The target is the SH3 domain-binding glutamic acid-rich-like protein.

Target sequence: MTVTLFYASVSGNQEVKKQQQRIMMVLDGCNIPYNLVDICQSNEDKELMRKLVGDSKALPPQICNGNDYCGDFKAFENAVEMETLKQFLKLQ

Starting binder sequence: MLTKEQKEALKIVKKGAEIVAKNGMDDLELFFIDNFGLDYEQGRISRDDLLYYFDVFKKRVDELR

In silico complex, binder last:
């Protein structure tokens, strides 16, 4: 199964943009393969993200592995801090 | 005269309009709220700026259609 980052290529929120960049940097630095899904390009992909999260108002960034929800930015950063990133990403 | 922050916001708004036009999206209000509504709710942009950015967004979508 492959890690997916749901992100927004257009966001008026600088914090969201920084969070998305941080996730990409960490995954790239750890050599973890992942797919990027831009929810701005597709209402279907936005609704898929929200369905996987279980929140009809969920906003990017959101991280999944296949059909399994891993967490949002806060959960991701905690996993990095606790050195449990692969468990968070469901790669173990 | 537009501030640096307002000029940057307008660039993002116009990029959003290009995406909407490219993909044939119809619900302009939902797209705009999803991408700018949080900034307004958090007080980072004024109501007047929000309405102005939405007007620019709609006009740009119309130009590209």
């Amino acid at each position: 199964m492959t890690v997916t980052l749901f992100y927004a290529s257009v966001s008026g929120n600088q914090e969201v943009k920084k969070q998305q960049q941080r996730i990409m940097m960490v995954l790239d630095g750890c050599n973890i393969p992942y797919n990027l899904v831009d929810i701005c390009q597709s209402n279907e992909d936005k609704e898929l993200m929200r369905k996987l999260v279980g929140d009809s108002k969920a906003l990017p960034p959101q991280i999944c592995n296949g059909n399994d929800y891993c967490g949002d930015f806060k959960a991701f950063e905690n996993a990095v801090e606790m050195e449990t990133l692969k468990q968070f990403l469901k790669l173990q | 005269m537009l501030t640096k922050e307002q000029k940057e916001a307008l660039k993002i708004v116009k990029k959003g309009a290009e995406i909407v036009a490219k993909n044939g999206m119809d619900d302009l209000e939902l797209f705009f709220i999803d991408n700018f509504g949080l900034d307004y709710e958090q007080g980072r942009i004024s109501r007047d700026d929000l309405l102005y950015y939405f007007d620019v967004f709609k006009k740009r979508v119309d130009e590209l259609r």

All structures and outcomes described here are computed estimates, not measurements.

Trial 1 makes the change D39E in the starting binder, our first baseline, and the variant is predicted to bind about equally well. On helix 2, D39 rests against target N13 and hydrogen-bonds to it. The longer glutamate keeps the charge and touches target G12 and N13 without those bonds, while binder F36 gains contact with target V10. The gains and losses may cancel, and D39 stays.

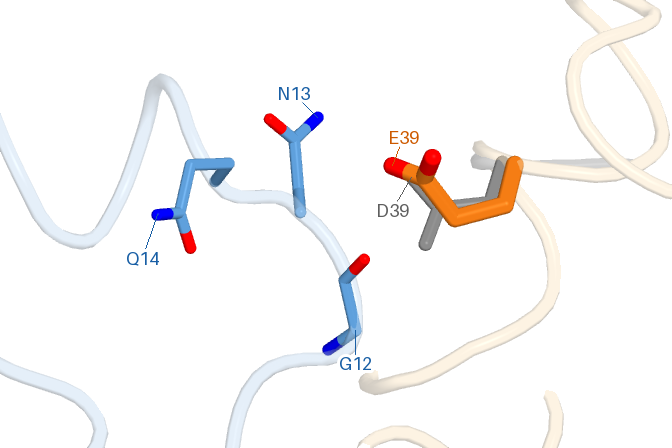
D39E near target G12, N13 and Q14, with the old side chain in gray, the new one in orange and target residues in blue. The close-ups each come from a single predicted structure, whose polar contacts are dashed; some don't hold up in repeat predictions, and the text doesn't count them.

Carrying I12Q+G16I+D39H, the binder of trial 2 is expected to be far weaker than the baseline. It cannot be placed reliably on the target, so we have only the old contacts: on helix 1, I12 lies against target V10 and G16 grazes it, while D39 bonds to target N13. Isoleucine may need more room than glycine leaves, but any of these changes could be responsible.

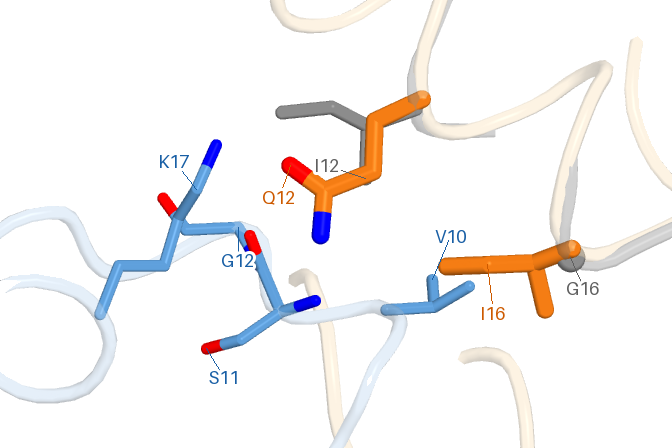
I12Q and G16I laid onto the earlier design's pose, with target V10, S11, G12 and K17.

As far as predicted binding goes, L30D in trial 3 is beneficial. Leucine on helix 2 only brushes target K46, whereas aspartate forms a salt bridge with it. Binder Q42 also gains a hydrogen bond to target N13. Giving the lysine an oppositely charged partner is the likely advantage, and D30 joins the baseline.

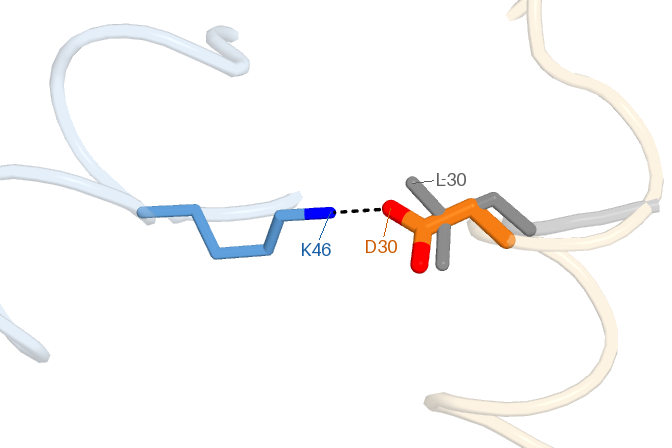
L30D beside target K46.

Next to the baseline, the M25Q variant of trial 4 is predicted to bind far worse. M25, in the loop after helix 1, nestles against target Q41 and S42; with glutamine, no dependable bound arrangement emerges. The side chains are similar in size, which suggests that methionine's nonpolar character matters even beside polar residues. M25 stays.

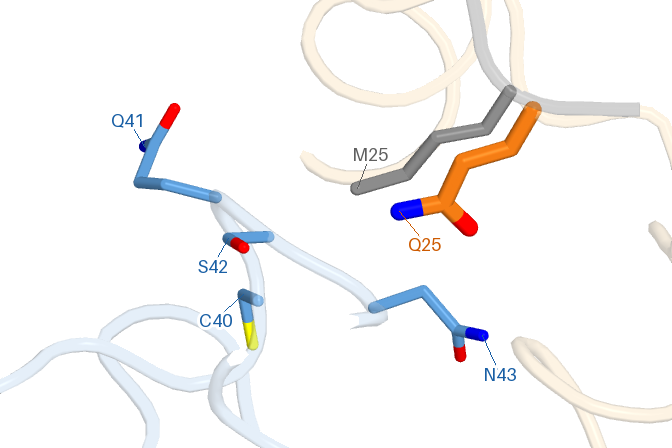
M25Q near target C40, Q41, S42 and N43.

With I12M+D30E, trial 5 gives a binder expected to be stronger than the baseline. I12 by now only skims target V10, S11, G12 and K17, and the flexible methionine settles against V10. E30 keeps the salt bridge to target K46, though it lies near the like charge of target E47. Closer packing may explain the gain, but neither change is tested alone. Both are carried forward.

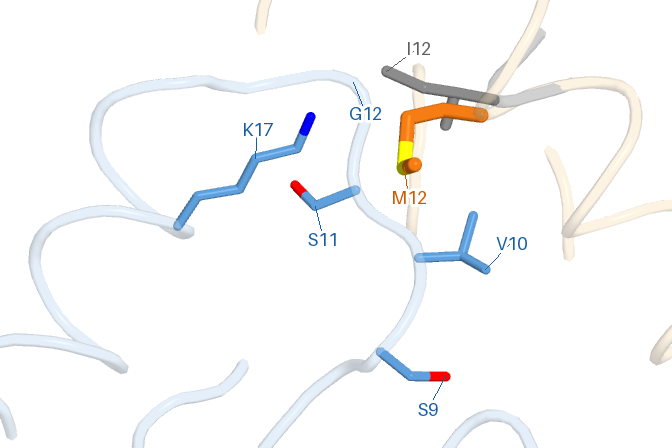
I12M near target V10, S11, G12 and K17.

For modelled binding, L51E in trial 6 is neutral. Position 51 is on helix 3, and neither leucine nor glutamate makes lasting contact with the target. That is presumably why so sharp a change in chemistry matters so little. The baseline keeps L51.

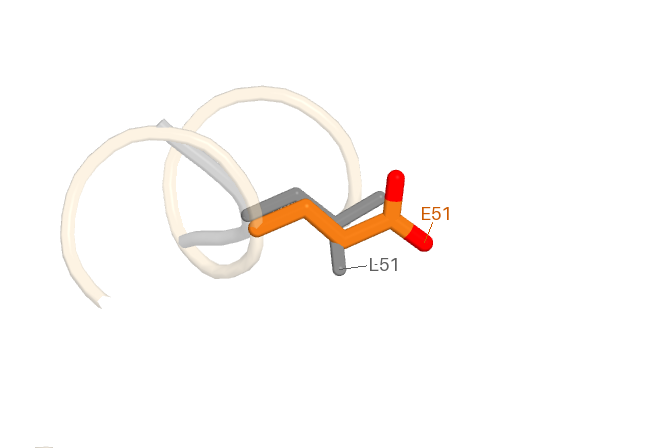
L51E, with no target residue close enough to draw.

Trial 7 tests M25D+F36L, a variant computed to bind far worse than the baseline. D25 gives up methionine's contacts with target Q41 and S42. On helix 2, the smaller L36 still reaches target V10 but no longer G12. Binder N23, D39 and Q42 also lose hydrogen bonds, although D34 gains contact with target L59. The disturbance appears to spread beyond the changed positions, and neither change is kept.

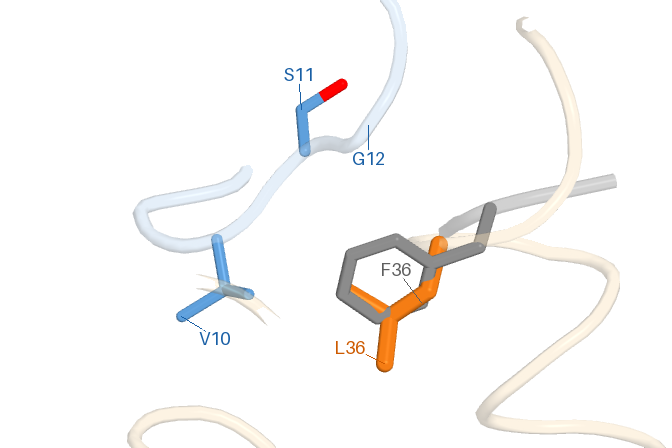
F36L beside target V10, S11 and G12.

Carrying M12L+E30Y, the binder of trial 8 is predicted to be much weaker than the baseline. L12 leans on target K17 instead of V10. Y30 lies against target N43 and K46 and hydrogen-bonds to E47, but a neutral ring cannot keep the salt bridge. Binder D39 also loses its hydrogen bond to target N13. The new contacts seem a poor exchange for the old, and both changes are dropped.

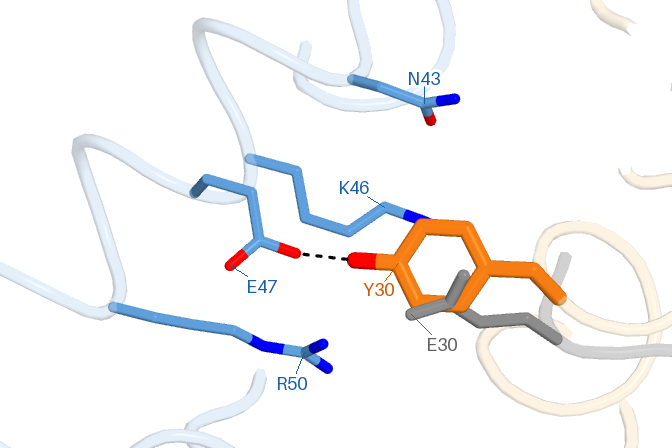
E30Y among target N43, K46, E47 and R50.

In trial 9, E8Y+M12D is strongly detrimental to predicted binding. On helix 1, E8 has no regular partner, and Y8 only grazes target Q14. D12 touches target V10 and S11, hydrogen-bonds to the S11 backbone and forms a salt bridge with K17. These attractive contacts do not explain the result. The cost may lie at target N13, which loses its contacts with binder L38 and Q42. The baseline stands.

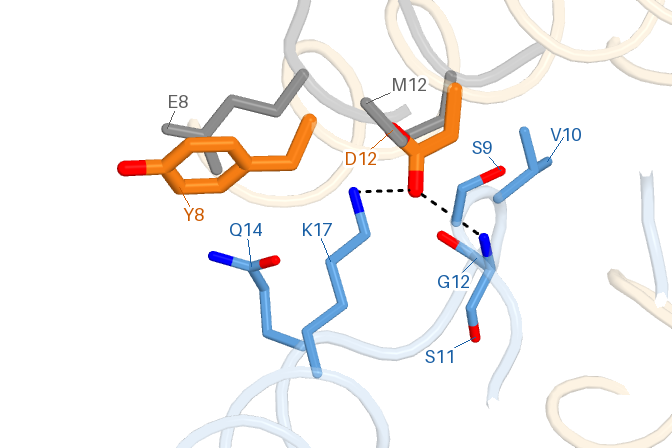
M12D and E8Y near target V10, S11, Q14 and K17.

Compared with the baseline, the E8S+L38Q+D39H variant of trial 10 is modelled as binding far worse. Position 8 remains out of contact. On helix 2, Q38 replaces leucine's packing against target N13 with a hydrogen bond, H39 leaves N13 for target G12, and Q42 loses its bond to N13. This rearrangement may be the problem, though no single change can be blamed. None is retained.

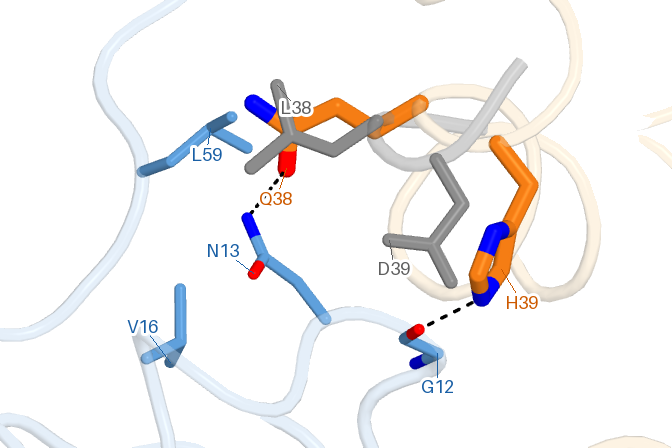
D39H and L38Q with target G12, N13, V16 and L59.

With M12E alone, the binder of trial 11 is expected to be stronger than the baseline. Glutamate preserves methionine's contact with target V10 and adds contact with S11, a hydrogen bond to its backbone and a salt bridge with K17. Its carbon stem and charged tip thus seem to suit a mixed surface. D12 makes the same contacts in trial 9, so that loss may reflect its shorter reach or the accompanying E8Y. E12 enters the baseline.

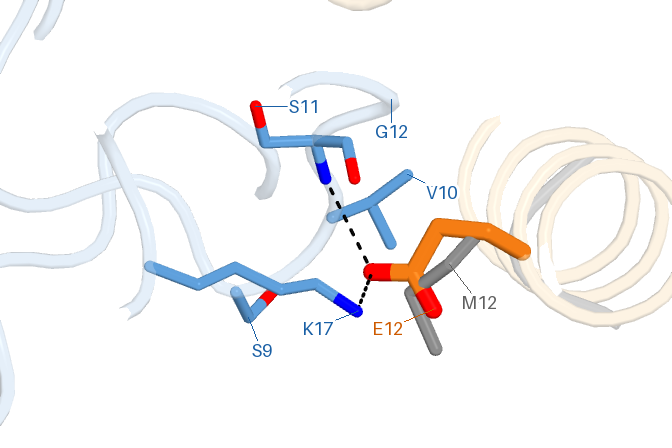
M12E near target V10, S11 and K17.

Where predicted binding is concerned, I19H in trial 12 is highly detrimental. From helix 1, I19 fits against target V10, C40 and Q41, and the histidine variant has no trustworthy placement. A flat, polar ring is probably a poor substitute for a branched hydrocarbon on this patch. I19 stays.

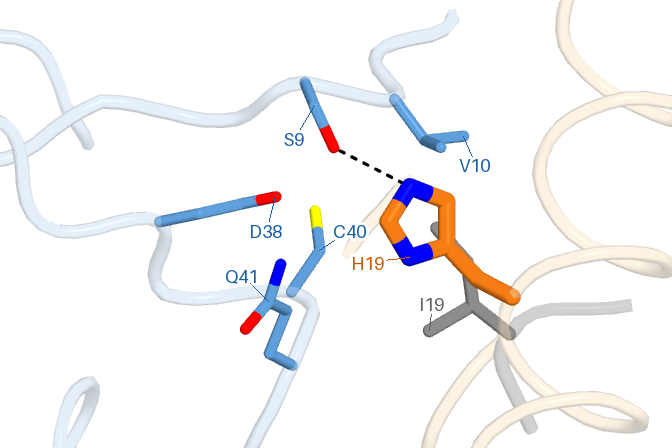
I19H beside target V10, C40 and Q41.

Next to the baseline, the F31S variant of trial 13 is predicted to bind much worse. F31 on helix 2 lies against target C40, and with serine the complex becomes uncertain. Removing the ring probably leaves a gap that a small hydroxyl group cannot fill. F31 is retained.

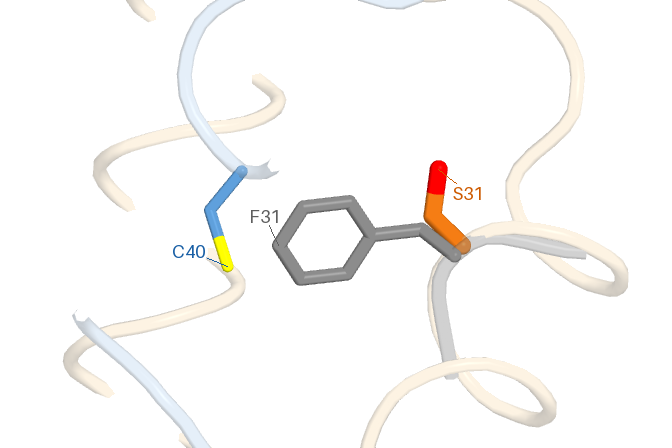
F31S beside target C40.

Carrying G16L+D39Y, the binder of trial 14 is expected to be far weaker than the baseline. G16 just reaches target V10 and D39 bonds to target N13, but the variant's own contacts cannot be read with confidence. As in trial 2, both positions grow at once, so crowding at either is plausible. Neither change is kept.

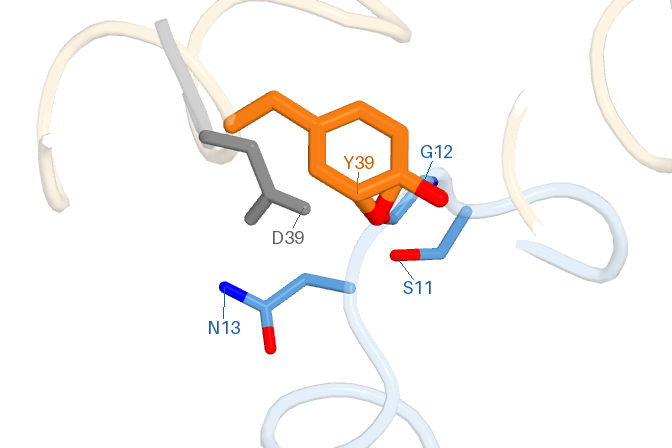
D39Y near target S11, G12 and N13.

For computed binding, E12S in trial 15 is very detrimental. Serine hydrogen-bonds to target K17 but gives up the salt bridge and the contacts with V10 and S11. Binder L38 also parts from target L59, and D39 loses its bond to target N13. A short polar group apparently cannot replace glutamate's reach and charge, so E12 remains.

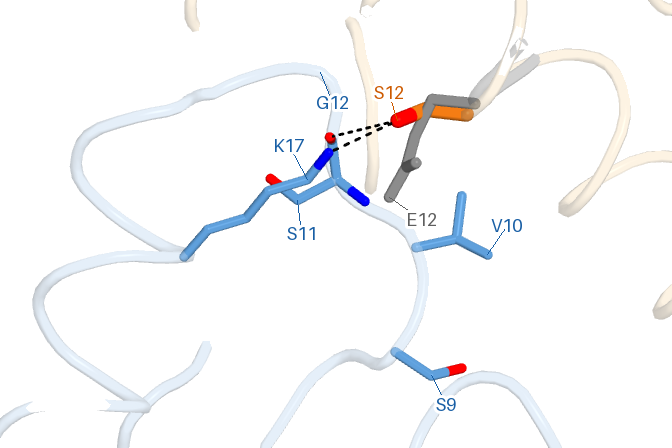
E12S near target V10, S11 and K17.

Trial 16 tests D34W, which is predicted to bind far worse than the baseline. On helix 2, D34 forms salt bridges with target K46 and R50. Tryptophan spreads over target I39, K46, R50, L59 and P60, while binder M25 and L38 lose contacts. Broader coverage seems not to repay the lost charge pairing and the shifts elsewhere. D34 stays.

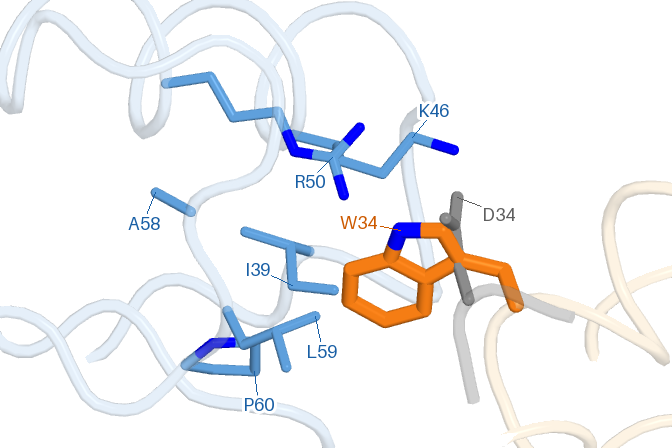
D34W among target I39, K46, R50, L59 and P60.

With G16A+N35F+R44K, the binder of trial 17 is modelled as stronger than the baseline. Alanine's methyl group rests on target V10, which glycine scarcely reaches. On helix 2, F35 keeps the backbone hydrogen bond to target G12 and adds contact with the nonpolar A8, I39 and C40. In a loop, K44 brushes target N13, whereas R44 has no steady partner. Added hydrophobic packing is the likeliest explanation, though the changes are not separated. All three join the baseline.

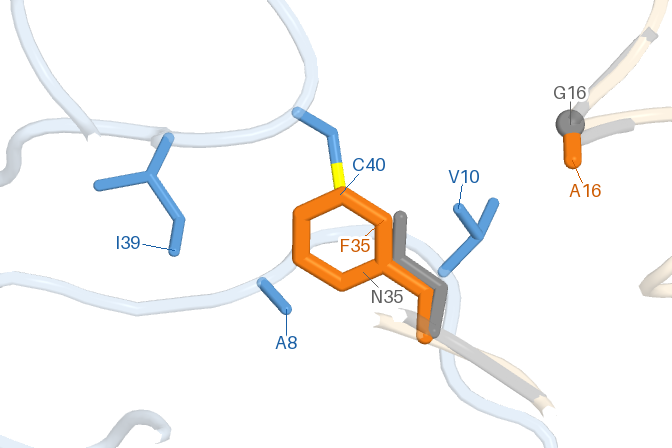
N35F and G16A with target A8, V10, I39 and C40.

As far as predicted binding goes, F36Y+D39L in trial 18 is detrimental. Y36 keeps contact with target G12 but loses S11. L39 still touches target N13, but its side chain cannot hydrogen-bond. Binder F35 also shifts from target A8, I39 and C40 toward V10 and S11. Either this shift or the lost bond could account for the decline, and the baseline is unchanged.

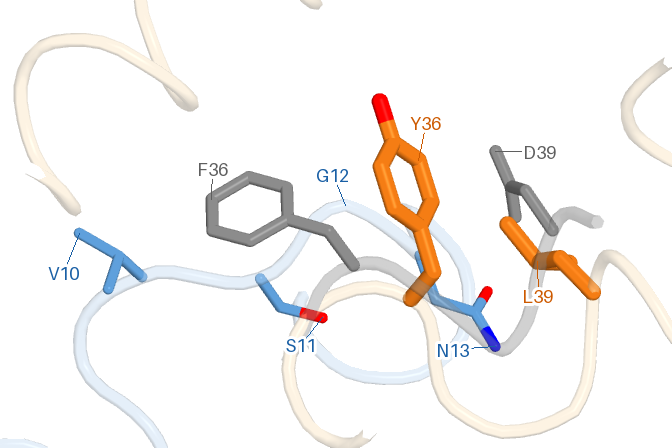
F36Y and D39L near target V10, S11, G12 and N13.

Against the baseline, the D34L variant of trial 19 is predicted to bind far worse. Leucine cannot form aspartate's salt bridges with target K46 and R50, and no reliable complex results. Since both leucine and tryptophan fare badly here, the missing negative charge is the likely common cause. D34 is kept.

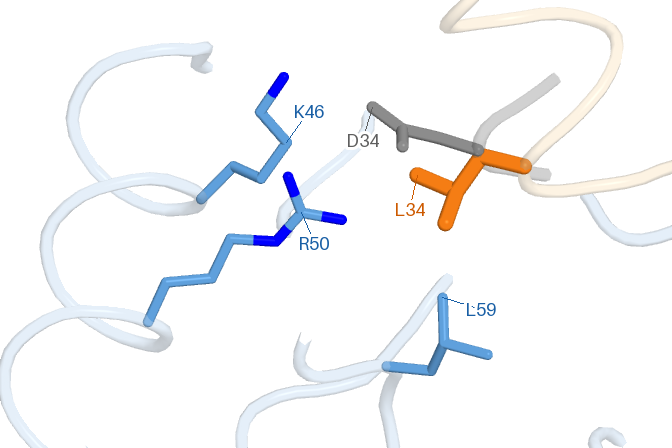
D34L beside target K46, R50 and L59.

The best design overall comes from trial 17. It differs from the start by I12E+G16A+L30E+N35F+R44K and is predicted to bind far better, with a confidently modelled interface.

Final binder sequence: MLTKEQKEALKEVKKAAEIVAKNGMDDLEEFFIDFFGLDYEQGKISRDDLLYYFDVFKKRVDELR

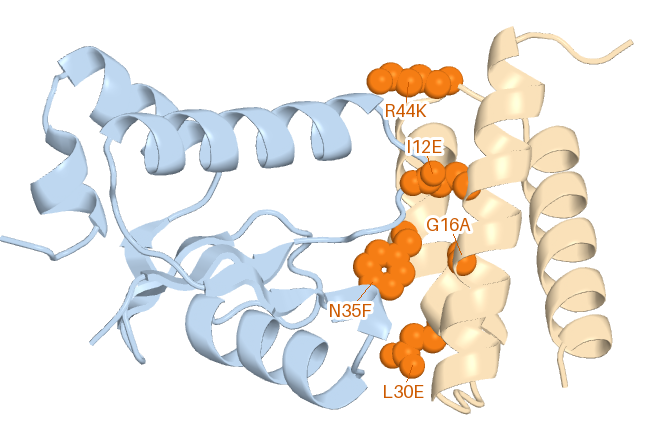
The final complex, with the target in pale blue, the binder in pale orange and side chains that differ from the start as orange spheres.

For this target, the predictions favor a nonpolar center flanked by acidic side chains. Binder A16, I19, F31 and F35 together cover target A8, V10, I39 and C40, with M25 against target Q41 and S42, and F36 against target S11 and G12. On one flank, glutamate at binder position 12 combines packing with a salt bridge to target K17. On the other, D34 pairs with target K46 and R50, and either acid at position 30 pairs with K46. Hydrogen bonds complete the interface: binder K15 to target S9, N23 to target Q41, the F35 backbone to target G12, and D39 and Q42 to target N13, which binder L38 also touches.

The predictions argue against polar replacements at binder positions 19, 25 and 31, serine at 12 and hydrophobic residues at 34. They also favor a small residue at 16 and an acid at 39, though less certainly, because the unfavorable alternatives there always come with other changes.